User: A phenylalanine on a loop, near a histidine-bearing strand, marks this site on the Cupin domain protein from Mycolicibacterium.

The target sequence, possibly one domain of the protein, is: MLTDGWSGAELRRGETVVHHLWAFDAIPTPPSVGATASTDVAFDAPAGGTKWIITEMGPDVEAPLHKTATVDYGVIVAGSVRLGLETGSVDLTAGDVVLVGGAQHSWHAGPNGCVIATVLVGLPDEYEAENVPAQVDDHPAR

The starting minibinder, 65 residues long, is: GVTHTFIYENKLVSFTVEEEDITGDIIDGYYIVKVENDDYYFTLKILAELAQSADIKEMEIEKKQ

Co-folded model of the target and the binder:
């Protein structure tokens, strides 16, 4: 039903759109027929829960340095984005994948904006990242 | 601003939070922000440290009558 809405359409400067597609508030079981997306629009997830979001960022939009108690599995669907870490940055383009494991990070959309599909997986509260060093994969394949 | 879309009561629902909507006192590290669309009122708790990303920690939805 919603599969045709995100074709990499041009984004306006200063605009961000977040599509909250699905969420589980605990370790998931197979979704029942007719299950609906969660209304939980927070950018975190409860321990063992998951969220699936699509983020569209207009040109040069920045999500400033932050962290959440999640592991984020991301794929760049369109455009380009710089992932900023406390230890450095990585430029990502469409087709690149990224794993952010609870580290402080920022996003800076490129001159043509970006679209990022992300699955967030909630960490236990005791893993609140008190000084865990950032985990950066050597380079995304692609 | 930041627009959020999601499915609520089998409908695609959205609202937008502009920087101008994030005002007032900070209570326990949060702004309390009220926005609306044609069908709903939304009351949001937005983490003050991440206000420019409109990081919503809680949302209450009330259907308009």
């Amino acid at each position: 039903m919603l599969t045709d809405g995100w074709s990499g359409a041009e984004l306006r400067r200063g605009e961000t759109v977040v599509h909250h597609l699905w969420a589980f508030d605990a370790i998931p079981t197979p979704p029942s027929v007719g299950a609906t997306a969660s209304t939980d629009v927070a950018f975190d997830a409860p321990a063992g829960g998951t969220k699936w979001i699509i983020t569209e960022m207009g040109p040069d939009v920045e999500a400033p340095l932050h962290k959440t108690a999640t592991v984020d599995y991301g794929v760049i669907v369109a455009g380009s984005v710089r992932l900023g870490l406390e230890t450095g940055s990585v430029d990502l383009t469409a087709g690149d994948v990224v794993l952010v494991g609870g580290a402080q990070h920022s996003w800076h959309a490129g001159p043509n904006g970006c679209v990022i599909a992300t699955v967030l997986v909630g960490l236990p509260d005791e893993y609140e990242a008190e000084n865990v060093p950032a985990q950066v994969d050597d380079h995304p394949a692609r | 601003g930041v627009t959020h879309t999601f499915i609520y009561e089998n409908k695609l629902v959205s609202f937008t939070v502009e920087e101008e909507d994030i005002t007032g006192d900070i209570i326990d590290g949060y702004y309390i922000v009220k926005v609306e669309n044609d069908d709903y009122y939304f009351t949001l708790k937005i983490l003050a440290e991440l206000a420019q990303s409109a990081d919503i920690k809680e949302m209450e939805i009330e259907k308009k009558q």

How do they meet?

Model: That phenylalanine, target F43, lies against binder H4. The binder's first strand pairs with the target backbone at T16, V18 and H20. Binder F6 and M59 cover target T39 and V41, and binder K57 forms a salt bridge with target D44. All structures and effects here are computed predictions, not measurements.

User: Call the best design so far the parent sequence. G1M/Q52Y changes a glycine paired with target T16 and a glutamine grazing target P64. Does it improve on the parent sequence?

Model: No, predicted binding declines sharply. The variant has no reliable pose, so contacts cannot say which change is responsible.

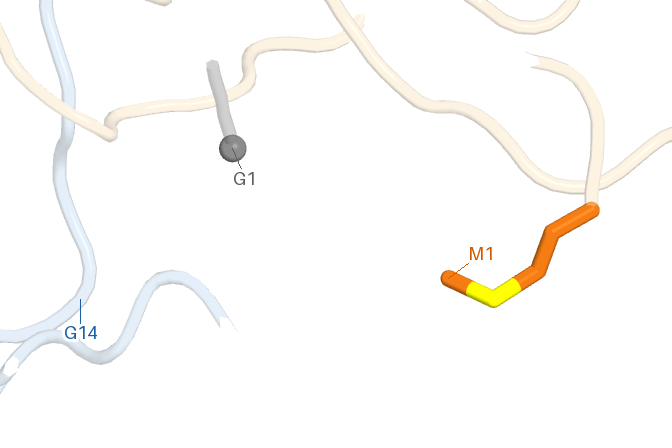
G1M is overlaid on the parent pose near target G14, with the old side chain gray, the new one orange and target residues blue. Dashes in these pictures mark polar contacts in a single prediction; only those that persist from model to model count as bonds in the text.

User: Binder N10 has no steady target contact, and binder D55 brushes target F43. Tell me whether N10H/D55Y affects binding.

Model: It seems to: predicted binding weakens greatly. The binder cannot be placed with confidence, leaving the cause open.

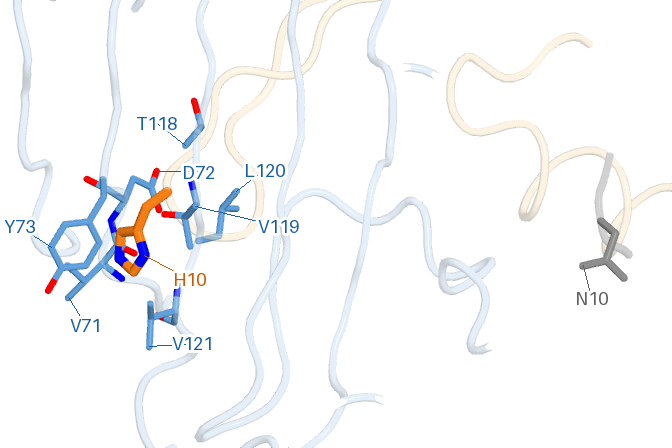
N10H is overlaid on the parent pose, with target V71 to Y73 and T118 to V121.

User: Binder L50 rests on target H66, while binder S53 skims target F43 and P64. Does L50M/S53G leave binding unchanged?

Model: Yes, it is predicted to be about the same, and the parent sequence stays. M50 only grazes target P64, G53 has no steady contact, and binder F6 leaves target T39. These losses apparently cost little here.

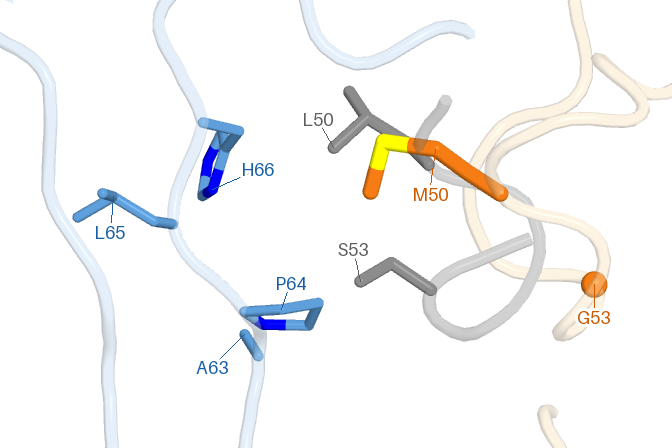
L50M/S53G is shown with target A63, P64, L65 and H66.

User: H4F/S53L replaces that serine and a histidine that hydrogen-bonds to target H20 and touches F43. Is binding stronger or weaker?

Model: Stronger in the prediction, and this becomes the parent sequence. F4 lies against target V18, V41 and F43, and L53 against target A63, P64 and H66. Binder D55 gains a hydrogen bond to the target F43 backbone. Extra nonpolar burial probably helps, though neither change is isolated.

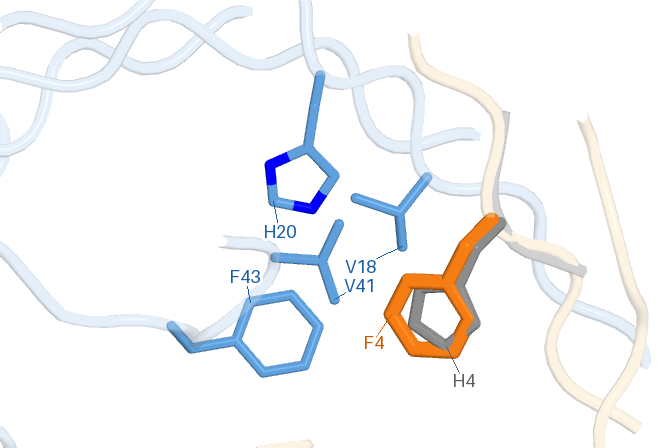
H4F is shown with target V18, H20, V41 and F43.

User: Binder N10 now grazes target T36, and binder L50 still meets target H66. Does N10G/L50Y improve on the parent sequence?

Model: No, modelled binding is on a par, so neither change is kept. Y50 touches target H66 and hydrogen-bonds to the target K67 backbone. That bond may add little, or the glycine may offset it.

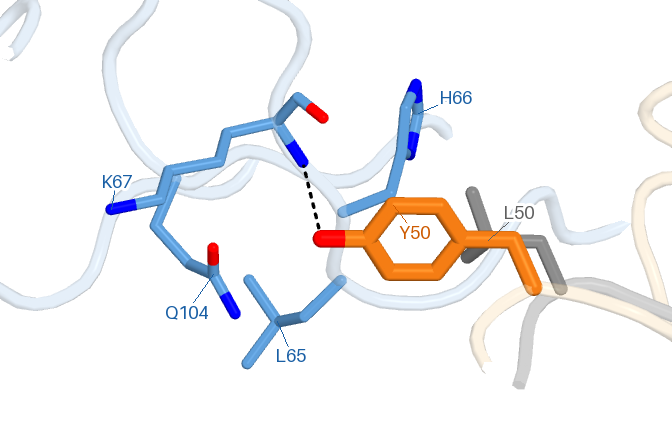
L50Y is shown with target L65, H66, K67 and Q104.

User: Y30L/L53M changes a strand tyrosine without steady target contact and the leucine on target A63, P64 and H66. Tell me whether binding is affected.

Model: It seems so: computed binding is far weaker, with no dependable pose. Losing the tyrosine might disturb the binder's fold, or methionine might fit the target loop poorly.

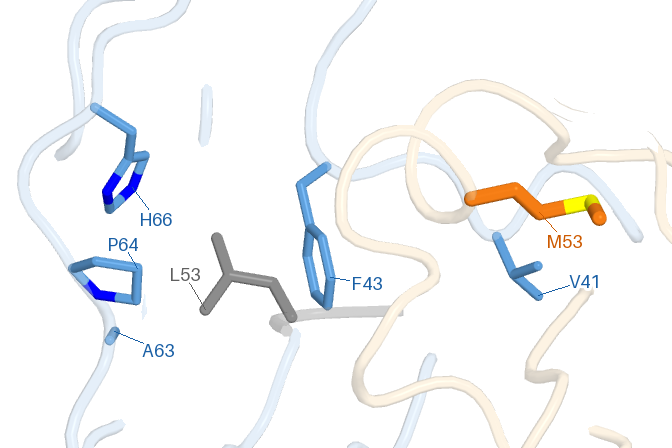
L53M is overlaid on the parent pose, with target F43, A63, P64 and H66.

User: Binder L47 lacks steady target contact, while binder D55 touches target F43 and bonds to its backbone. Does L47Q/D55G leave binding unchanged?

Model: No, predicted binding goes down steeply, and no trustworthy pose emerges. Glycine cannot make a side-chain bond, and glutamine may destabilize a binder strand; either could contribute.

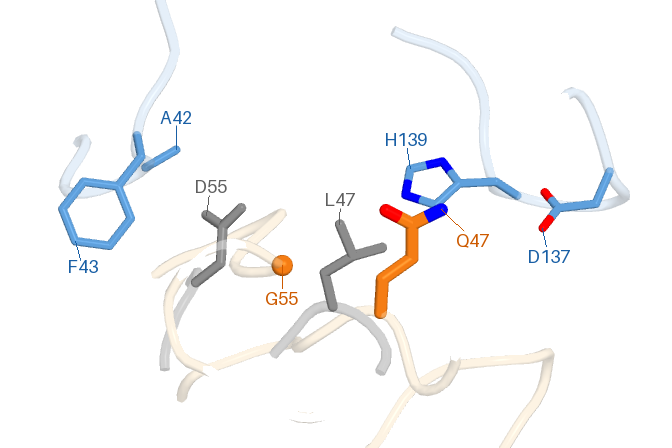
L47Q/D55G is overlaid on the parent pose, with target A42, F43, D137 and H139.

User: F4H/L50Y replaces the phenylalanine on target V18, V41 and F43, and the leucine on target H66. Stronger or weaker?

Model: Far stronger, as modelled, making this the parent sequence. H4 hydrogen-bonds to target H20 and presses against H20 and F43, while Y50 spans target L65 and H66. Binder Y8 leaves target T39, and binder L53 leaves target P64. Since L50Y alongside N10G is neutral, the histidine's polar pairing plausibly matters, perhaps together with the tyrosine's broader surface.

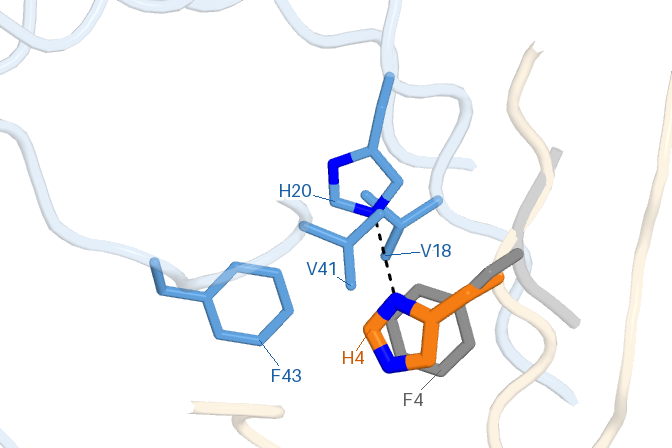
F4H is shown with target V18, H20, V41 and F43.

User: Binder F6 covers target T39 and V41, and binder D55 bonds to target F43. Does F6K/D55E improve on the parent sequence?

Model: No, expected binding declines greatly. K6 touches target H20, T39 and V41 and bonds to the S38 backbone. E55 touches target F43 without the bond and approaches target D44. Packing on target A37 and L65 fades, as does binder H4's on target H20. Repulsion between the acids, or lysine's charge on a largely nonpolar patch, may be responsible.

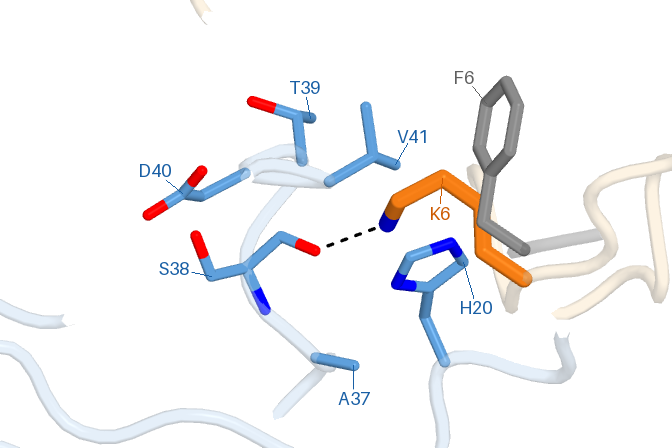
F6K is shown with target H20 and A37 to V41.

User: F6D/D55N replaces the same residues, on target T39, V41 and F43. Tell me whether that affects binding.

Model: It seems to: predicted binding is much weaker, and the pose is uncertain. Aspartate probably substitutes poorly for a ring against target V41, though the asparagine may also cost something.

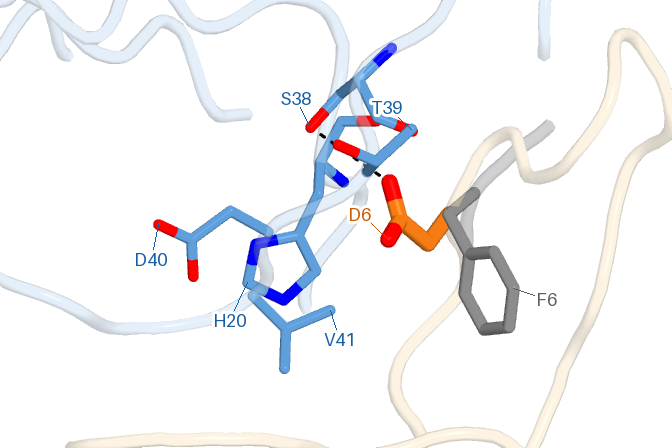
F6D is shown with target H20 and S38 to V41.

User: Binder G1 pairs with the backbone of target G14 and T16, and binder Y50 covers target L65 and H66. Does G1M/Y50L leave binding unchanged?

Model: No, computed binding falls a long way, without a credible pose. Both variants containing G1M fare badly, hinting that bulk there is unwelcome, but each carries a second change.

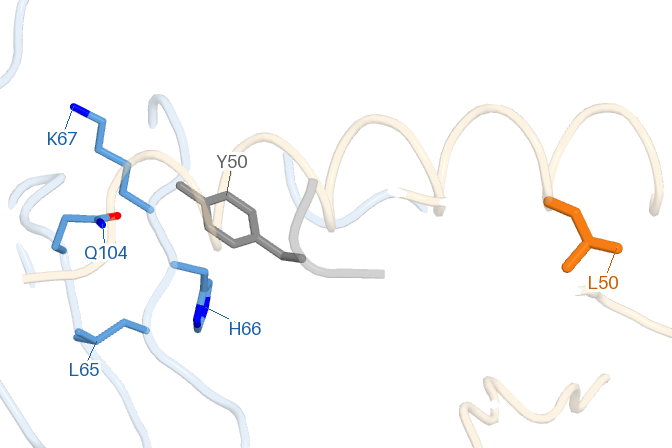
Y50L is overlaid on the parent pose, with target L65, H66, K67 and Q104.

User: G1Y/H4V changes that paired glycine and the histidine on target H20 and F43. Stronger or weaker?

Model: Much weaker by prediction, with no settled placement. Valine cannot reproduce the side-chain bond to target H20, and tyrosine may crowd the end of the paired strand.

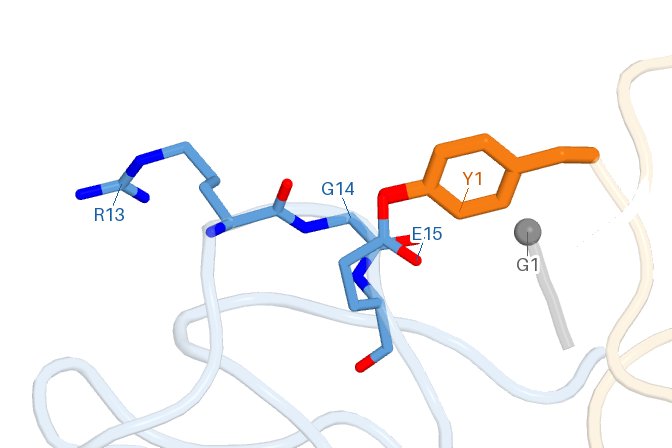
G1Y is overlaid on the parent pose, with target R13, G14 and E15.

User: Y50F/A54K alters the tyrosine on target L65 and H66 and an alanine skimming target F43. Does it beat the parent sequence?

Model: No, modelled binding declines. F50 keeps both partners, K54 only skims target F43, and binder Y8 regains target T39. The contacts do not explain the loss.

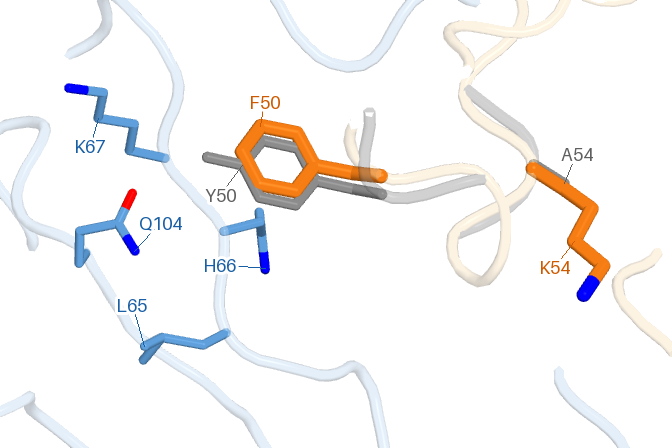
Y50F/A54K is shown with target L65, H66, K67 and Q104.

User: Y50F/Q52P changes the same tyrosine and a glutamine now resting on target P64. Tell me whether binding is affected.

Model: Apparently so: predicted binding weakens. F50 again holds target L65 and H66 and binder Y8 reaches target T39, but P52 scarcely meets target P64. Two losses with Y50F suggest that the hydroxyl is useful, although neither isolates it.

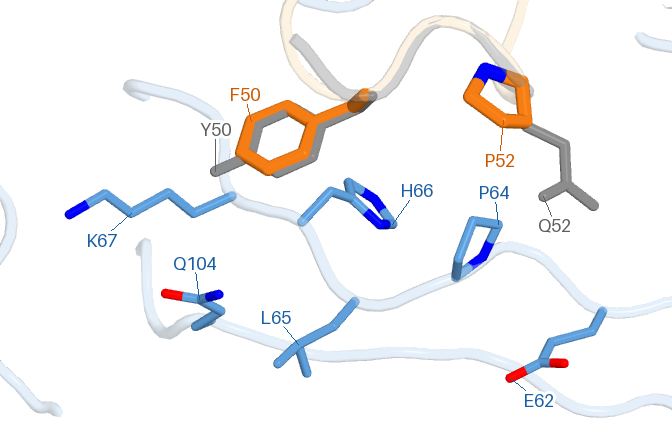
Y50F/Q52P is shown with target E62, P64 to K67 and Q104.

User: Binder I27 makes no lasting target contact, whereas binder D55 bonds to target F43. Does I27E/D55F leave binding unchanged?

Model: No, expected binding goes down. F55 touches target F43, H66 and T68, and packing shifts elsewhere, but the bond to target F43 disappears, as does binder I56's backbone bond with target A42. Added packing may not repay those hydrogen bonds.

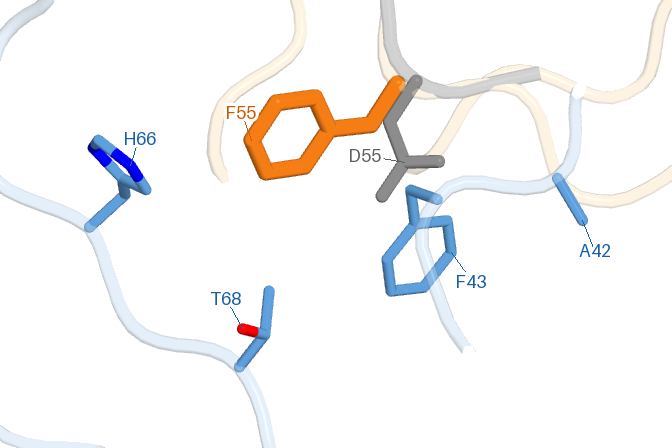
D55F is shown with target A42, F43, H66 and T68.

User: Binder L12 brushes target M1, and binder L53 sits on target A63 and H66. Is L12D/L53S stronger or weaker?

Model: Weaker, as computed. D12 has no steady contact, and S53 meets target P64 and H66. Among other shifts, binder D55 switches its bond from target F43 to H66, and binder Y50 leaves target L65. Leucine's bulk may help position this binder loop, though D12 could contribute to the loss.

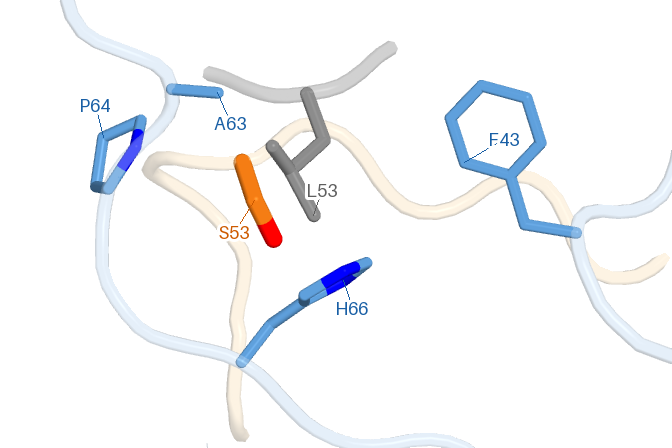
L53S is shown with target F43, A63, P64 and H66.

User: H4L/T5Y replaces the histidine on target H20 and F43 and a threonine that touches target H19 and pairs with V18 and H20. Does it improve on the parent sequence?

Model: No, predicted binding declines sharply, and the pose shifts. Y5 keeps the backbone pairing and touches target V17 and H19, but L4 reaches only target V41. Binder G1, F6 and Y50 lose target G14, T39 and L65, respectively. The missing histidine bond or the bulky tyrosine may misalign the binder.

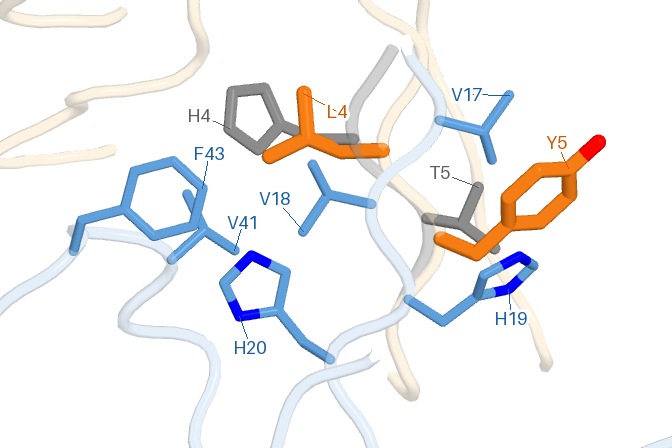
H4L/T5Y is shown with target V17 to H20, V41 and F43.

User: Binder I7 leans on target A37, and binder D55 bonds to target F43. Tell me whether I7V/D55M affects binding.

Model: It seems to: modelled binding weakens greatly. V7 merely grazes target T36, M55 touches target F43 without bonding, and binder Y50 leaves target L65. Shorter reach and the lost hydrogen bond could both matter.

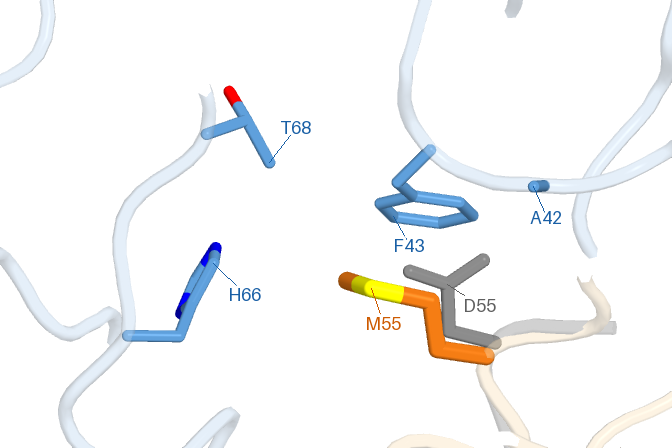
D55M is shown with target A42, F43, H66 and T68.

User: Which variant ranks best overall?

Model: The one produced by F4H/L50Y. It differs from the start only by L50Y/S53L and is predicted to bind far more strongly, in a confident pose.

Its sequence is: GVTHTFIYENKLVSFTVEEEDITGDIIDGYYIVKVENDDYYFTLKILAEYAQLADIKEMEIEKKQ

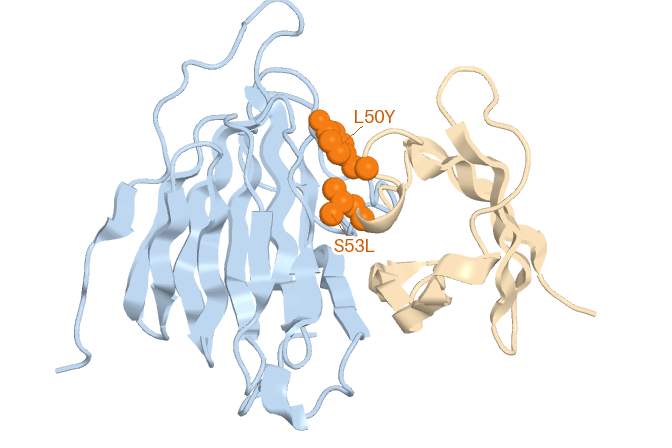
The whole final complex shows the target in pale blue and the binder in pale orange, with side chains that differ from the start as orange spheres.

User: What does this target want from a binder?

Model: The predictions favor a strand whose positions 1, 3 and 5 pair with the backbone of target G14, T16, V18 and H20. On that strand they favor glycine at 1, a hydrogen-bonding histidine at 4 for target H20, phenylalanine at 6 over target T39 and V41, and isoleucine at 7 against target A37.

In the binder loop, they favor tyrosine at 50 across target L65 and H66, leucine at 53 on target A63 and H66, and a short aspartate at 55 bonding to the target F43 backbone. Binder Q52 meets target P64. Binder I56 and M59 supply nonpolar packing on target V41, and binder K57 complements target D44, though these three are never varied.

The predictions disfavor bulk at binder position 1, aliphatic residues at 4, charge at 6, and replacing Y50, L53 or D55. Binder Y30 and L47 may support the fold and are safer left alone. Because the changes come in pairs, each single-position preference remains an inference.